# Fitting a minibinder to a helix-turn-helix protein

How do you grip a surface that is oily in patches but edged with charges and exposed backbone? Nonpolar side chains need a close fit, while polar groups need partners to replace the water they lose. Our target, a helix-turn-helix domain-containing protein from Alphaproteobacteria, poses both problems.

Target: MDGAVARAVKLINDGALDAESVVSLAMRLGISSRHLARLFERYVGATPRQLAKTLRVQRAKRLLDAGGRTMTDIAFQAGFGSLRRFNAAFAEFYGRAPSSLRAKKNRG

Starting binder: MKSEEEKKAERLLKRLEELFEEVNKSKKPDEPVAIIFPHWGLFLREQIKQGIKKAEKYLKRIEKVAKGLQ

Predicted structure:
């Protein structure tokens, strides 16, 4: 139980759900996807996909703050499958477009 | 009133930071908690947007998780 959640969290942090399904992840862990969902609700307070999404958003924020990358580069390096998905997820959590949060030289 | 809600939100976020510091006092941090802790912060902020009572309930859940797994 504790081991499965710990392994799942580590795998998701390493990008497991960027290209693979929750069902596939659960199979790698030796449990059903329903059991994985219950463990995540109990011990994380979110679904595996929600955790993956917030981790991708957090990676994107760190890349954004570091500077020197295009929005496209940030999106894909963070693990998003498209710029559109990146923009949508980022706005969900930060309330603004990624470009509006970027610290850059004054352009006005 | 908005000021009171904002103060409550700040206290919830402060409590989460304190929880992280408590968890991080160990000689080596619990890796799964260190990975999910930034998620808890981001999700708590989202819960605050939906209402302070939902955010309080969520924080209580993660405090239980952080104190120890059964």
């Amino acid at each position: 139980m504790d081991g499965a959640v710990a392994r799942a969290v580590k795998l998701i942090n390493d990008g497991a759900l960027d290209a693979e399904s929750v069902v596939s992840l659960a199979m790698r862990l030796g449990i059903s996807s329903r059991h994985l969902a219950r463990l995540f609700e109990r011990y994380v307070g979110a679904t595996p996909r929600q955790l993956a999404k917030t981790l991708r958003v957090q990676r994107a924020k760190r890349l954004l703050d570091a500077g020197g990358r295009t929005m496209t580069d940030i999106a894909f390096q963070a693990g998003f499958g498209s710029l559109r998905r990146f923009n949508a997820a980022f706005a969900e959590f930060y309330g603004r477009a990624p470009s509006s949060l970027r610290a850059k030289k004054n352009r006005g | 009133m908005k000021s009171e809600e904002e103060k409550k939100a700040e206290r919830l976020l402060k409590r989460l930071e304190e929880l992280f510091e408590e968890v991080n006092k160990s000689k080596k941090p619990d890796e799964p908690v260190a990975i999910i802790f930034p998620h808890w912060g981001l999700f708590l902020r989202e819960q605050i947007k939906q209402g302070i009572k939902k955010a309080e309930k969520y924080l209580k859940r993660i405090e239980k998780v952080a104190k120890g797994l059964q």

All structures and effects here come from computer prediction, with nothing measured. Each design modifies the working design, the best so far. Substituted residues belong to the binder, and the residues they contact belong to the target.

## 1. Pro38Ile, Val65Ala, Leu69Arg

In helix 2, Pro38 makes a backbone hydrogen bond with Gln58. In helix 3, Val65 rests against Tyr43, which Leu69 grazes. The predicted effect is reduced engagement. No reliable binding arrangement emerges, so the cause is unclear.

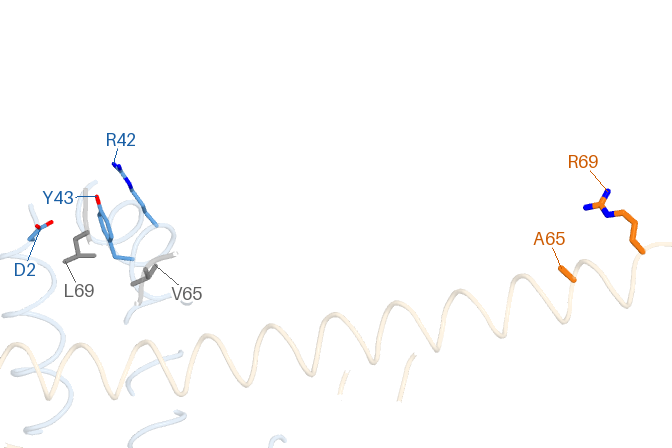
Val65Ala and Leu69Arg overlaid on the earlier pose near Arg42 and Tyr43, with old side chains gray, new ones orange and target residues blue. Only one of the repeated predictions is pictured each time, with dashes for its possible hydrogen bonds; a bond that most other predictions lack is treated as absent in the text.

## 2. Glu31Asp, Ile35Trp, Val65His

Glu31 forms a salt bridge with Lys10, Ile35 contacts Val9, Lys10 and Asn13, and Val65 meets Tyr43. Against the working design, these substitutions lower predicted affinity. Placement is again uncertain, though tryptophan may be too bulky.

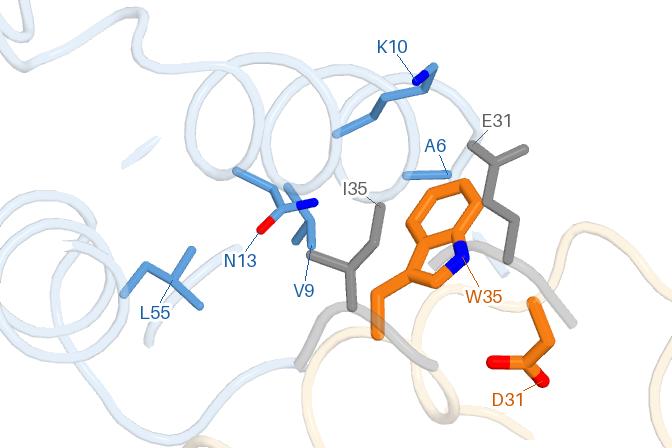
Ile35Trp and Glu31Asp beside Val9, Lys10 and Asn13.

## 3. Pro38Gly, Arg61Lys

Pro38 hydrogen-bonds to Gln58, and Arg61 lies against Gly45. My verdict on the prediction: far better. This becomes the working design.

Both contacts survive, and the binder's Pro32 gains Val9. Removing proline's rigid ring may let helix 2 settle closer, but neither substitution is tested alone.

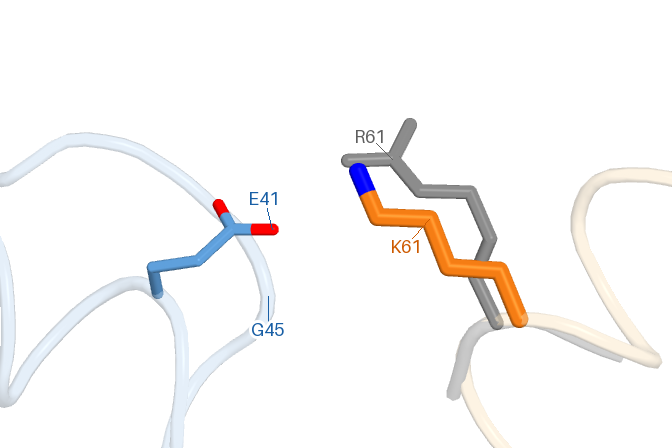
Arg61Lys near Glu41 and Gly45, with the old binder overlaid on the new pose.

## 4. Glu31Arg, Leu42Arg

Glu31 now only brushes Lys10 and Asn13, while Leu42 nestles among Thr54, Val57, Gln58, Phe93 and Tyr94. With both arginines in place, modelled engagement is far worse. The model finds no convincing pose, perhaps because Leu42's largely nonpolar pocket resists charge.

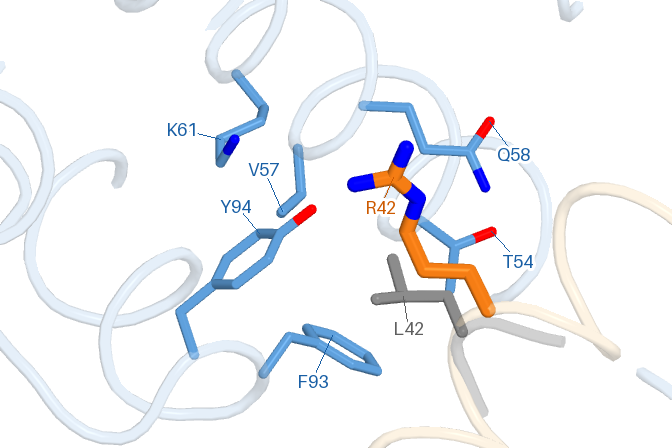
Leu42Arg overlaid on the earlier pose among Val57, Phe93 and Tyr94.

## 5. Glu46Arg, Lys49Arg

In helix 2, Glu46 leans on Phe93, and Lys49 hydrogen-bonds to that residue's backbone. Predicted engagement improves, and both substitutions are kept.

Arg46 adds a salt bridge to Glu92. Arg49 bonds to the backbone of Glu92 and Phe93 and touches Gly95. Arginine's positive, hydrogen-donating tip plausibly suits this cluster of oxygens.

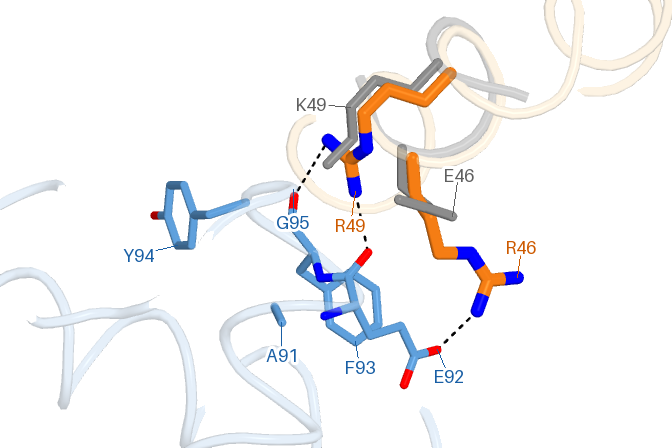
Lys49Arg and Glu46Arg beside Glu92, Phe93 and Gly95.

## 6. His39Met, Arg49Ile

His39, in helix 2, fits against Ala46, Leu51 and Thr54, hydrogen-bonding to the threonine. Arg49 holds the backbone of Glu92 and Phe93. Relative to the working design, predicted affinity falls sharply.

Met39 adds Val44 and Ile49 touches Tyr94, but neither side chain replaces the hydrogen bonds. The extra packing apparently cannot compensate.

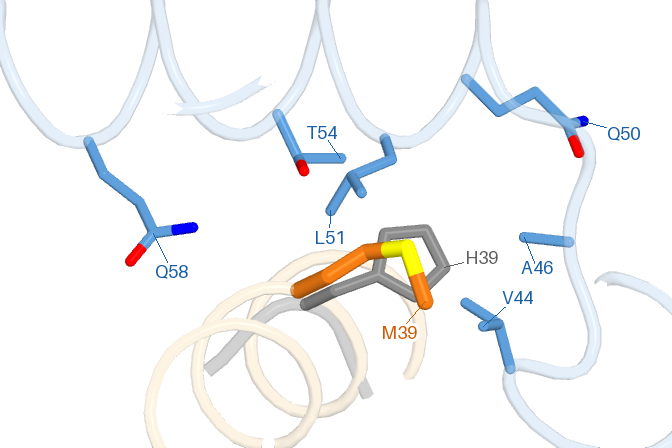
His39Met among Val44, Ala46, Leu51 and Thr54.

## 7. Ile35Lys, Leu42Tyr

Ile35 covers Val9, Asn13 and Leu55, and Leu42 fills its pocket. The computed verdict: much worse.

Lys35 keeps those neighbors but brings positive charge near the target's Arg62. Tyr42 hydrogen-bonds to Tyr94 yet loses Val57 and Phe93. Repulsion and poor fit may both contribute.

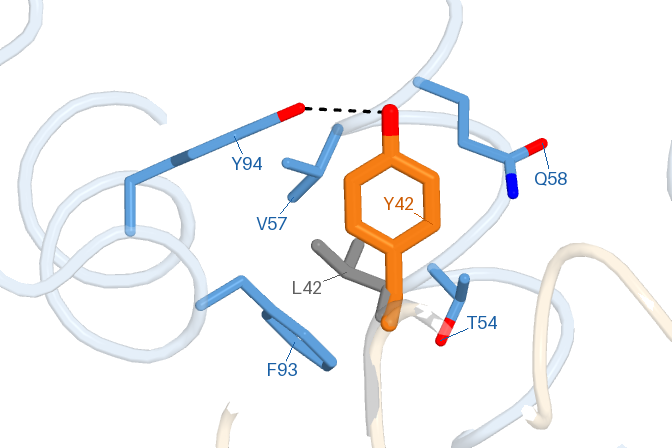
Leu42Tyr beside Thr54, Gln58 and Tyr94.

## 8. Ser26Ala, Gly68Ala, Gln70Met

Ser26 in helix 1 and terminal Gln70 have no lasting target contact, while Gly68 in helix 3 skims Met1 and Tyr43. With these substitutions, the target is predicted to be better engaged, so all are carried forward.

Only Ala68 reaches the target, settling against Tyr43. Alanine also favors helices, so a steadier fold could share the credit.

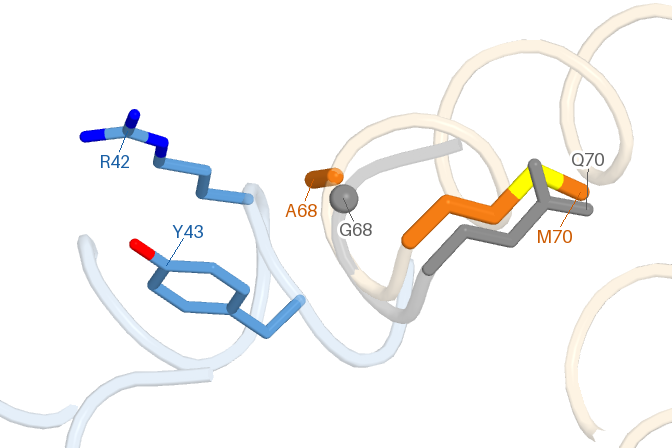
Gly68Ala and Gln70Met, with the target's Arg42 and Tyr43.

## 9. Leu42Glu, Arg49Tyr

Leu42 occupies its pocket, and Arg49 bonds to the backbone nearby. The effect on predicted engagement is a large reduction.

Glu42 loses Val57 and Tyr94, and Tyr49 finds no consistent partner. Burying an acid and giving up hydrogen bonds are both likely costs.

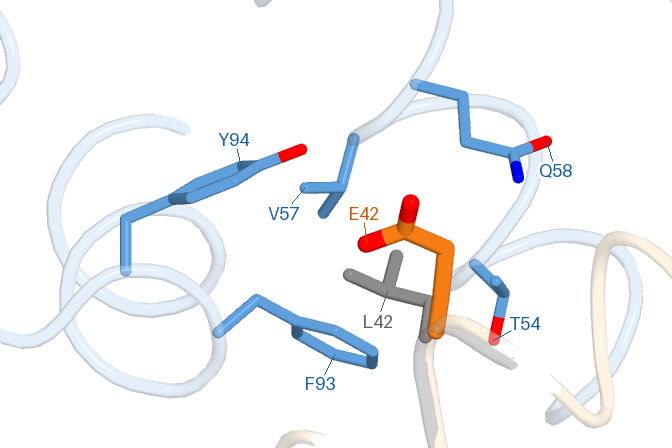
Leu42Glu among Thr54, Gln58 and Phe93.

## 10. Val33Phe, His39Gln

Val33, in helix 2, grazes Met1, while His39 sits against Ala46, Leu51 and Thr54. Expected affinity drops far below the working design's.

Phe33 rests on Met1. Gln39 hydrogen-bonds to Thr54 and Gln58 but leaves Ala46, and the binder's Trp40 loses its packing against Val44. Hydrogen bonding alone seems insufficient here.

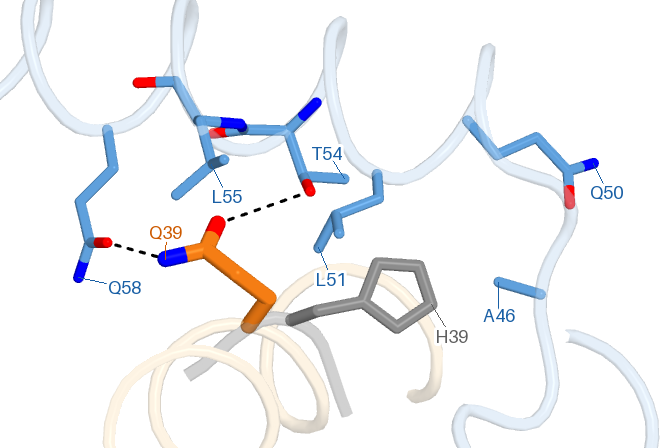
His39Gln near Leu51, Thr54 and Gln58.

## 11. Glu31Asp, His39Tyr, Ala68Glu

Glu31 brushes Lys10 and Asn13, His39 bonds to Thr54, and Ala68 touches Tyr43. The prediction, in short: far worse.

Asp31 loses contact, and Glu68 trades Tyr43 for a salt bridge with Arg42. Tyr39 adds Val44 without bonding to Thr54, while the binder's Lys61 leaves Gly45. The larger ring may disturb the fit.

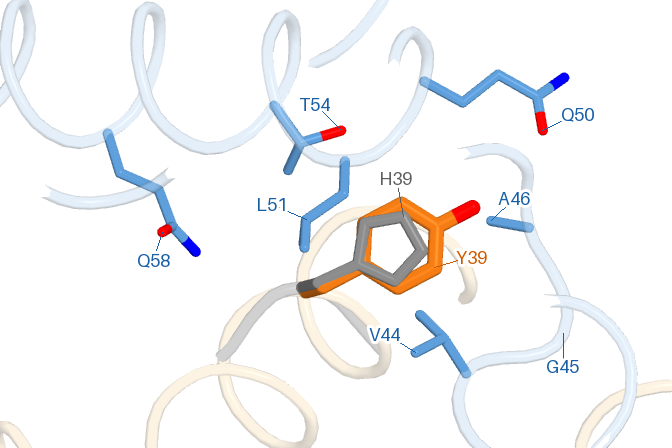
His39Tyr among Val44, Ala46, Leu51 and Thr54.

## 12. Lys8Glu, Glu17Lys, Lys61Arg

Lys8 and Glu17, in helix 1, lack steady target contacts, while Lys61 now hydrogen-bonds to Gly45's backbone. With these swaps, modelled engagement is about the same, and the working design stands.

Arg61 only skims Gly45. That tolerance hints that Pro38Gly mattered more than Arg61Lys in design 3.

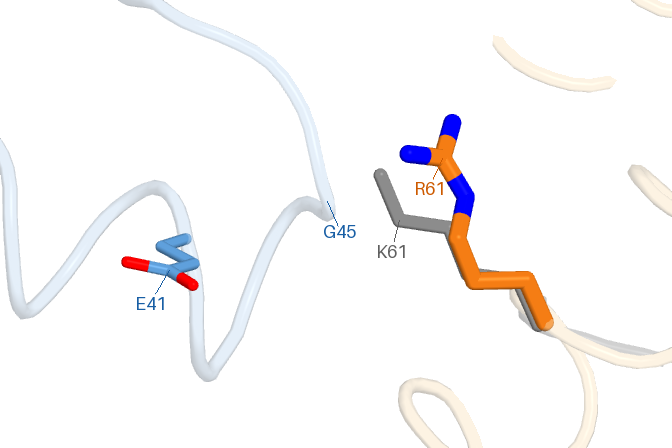
Lys61Arg near Glu41 and Gly45.

## 13. Pro32Ala, Leu69Ile

Pro32, in helix 2, touches Met1, Ala6, Val9 and Lys10, and Leu69 contacts Met1 and Tyr43. Predicted engagement is greatly reduced.

Ala32 retains only Ala6 and Val9, and Ile69 loses its hold. Packing around Met1 probably depends on side-chain shape.

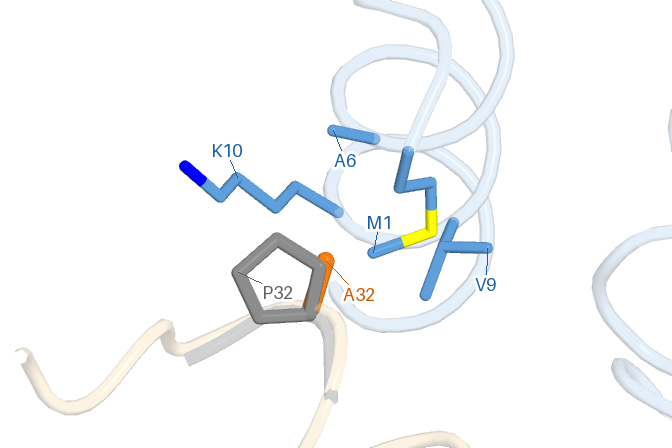
Pro32Ala beside Met1, Ala6, Val9 and Lys10.

## 14. Val33Pro, Arg46Asn

Val33 lightly touches Met1, while Arg46 pairs with Glu92 and rests on Phe93. Against the working design, computed affinity is much lower.

Pro33 contacts Met1 but may strain the helix. The short, neutral Asn46 keeps Phe93 and forfeits the salt bridge, another plausible cost.

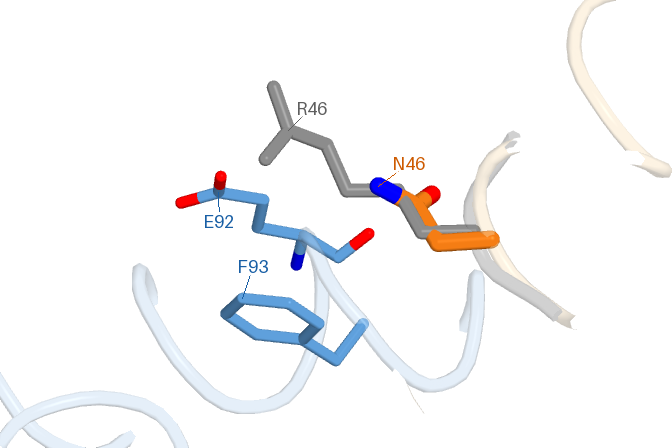
Arg46Asn beside Glu92 and Phe93.

## 15. Glu31Lys, His39Phe

Glu31 lies at the edge near Lys10 and Asn13, and His39 bonds to Thr54. In a word, the prediction is worse.

Lys31 merely brushes Asn13. Phe39 adds Val44 but cannot make the hydrogen bond, and helix 3 loses contacts with Gly45 and Tyr43. Histidine's combination of compact shape and polarity seems hard to replace.

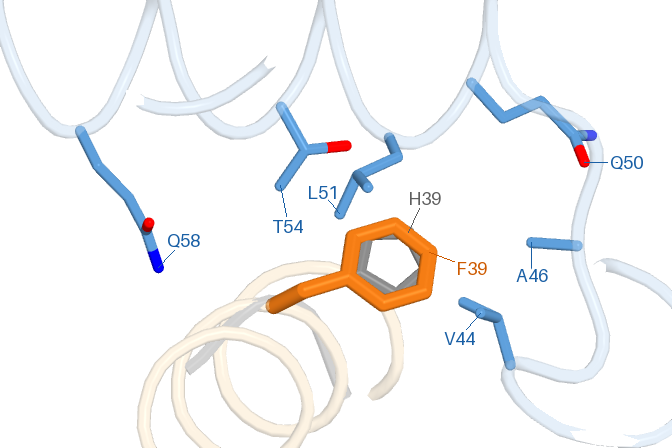
His39Phe among Val44, Ala46, Leu51 and Thr54.

## 16. Leu42Ile, Leu69Pro

Leu42 fills its pocket, and Leu69 contacts Met1 and Tyr43. With both replaced, the target is predicted to be engaged far less well.

Ile42 keeps every neighbor except Gln58. Pro69 only grazes Arg42 and Tyr43, and the binder's Ala68 loses Tyr43. Proline disrupting helix 3 could explain much of the decline.

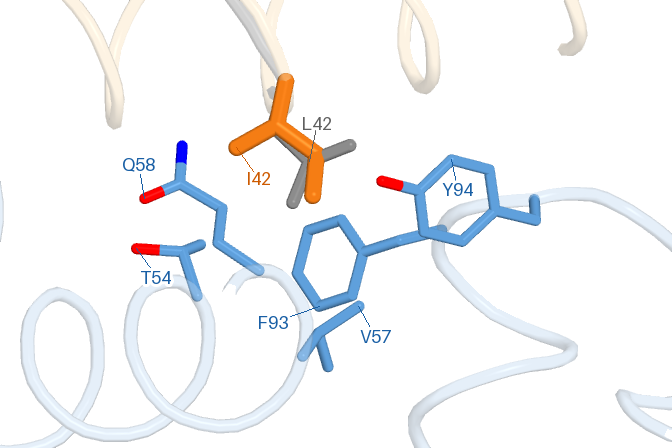
Leu42Ile among Thr54, Val57, Phe93 and Tyr94.

## What this target wants

Design 8 is the overall best, predicted to bind far better than the start. It carries Ser26Ala, Pro38Gly, Glu46Arg, Lys49Arg, Arg61Lys, Gly68Ala and Gln70Met.

Final binder: MKSEEEKKAERLLKRLEELFEEVNKAKKPDEPVAIIFGHWGLFLRRQIRQGIKKAEKYLKKIEKVAKALM

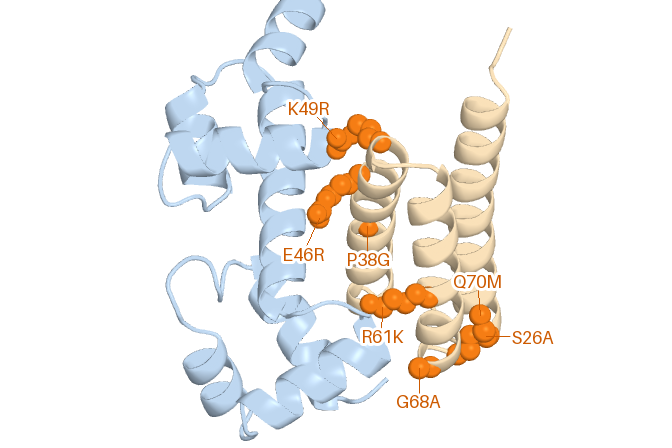
The final complex, with the target pale blue, the binder pale orange and substituted side chains as orange spheres.

Because substitutions came in groups, lessons about single positions remain inferences. The predictions favor a helix 2 that carries most of the interface. Nonpolar Pro32, Ile35 and Ile36 cover the target's Val9 region, and tiny Gly38 bonds to Gln58. His39 combines packing with a hydrogen bond to Thr54, Trp40 bonds to Val44's backbone, and Leu42 fills the pocket by Phe93 and Tyr94. Long, positive side chains at 46 and 49 suit the target's Glu92 and neighboring backbone.

In helix 3, the predictions favor nonpolar Val65, Ala68 and Leu69 around the target's Tyr43, and accept lysine or arginine at 61. They argue against charge or extra bulk at binder positions 35 and 42, new prolines in helices, and replacing His39, even where the newcomer gains contacts.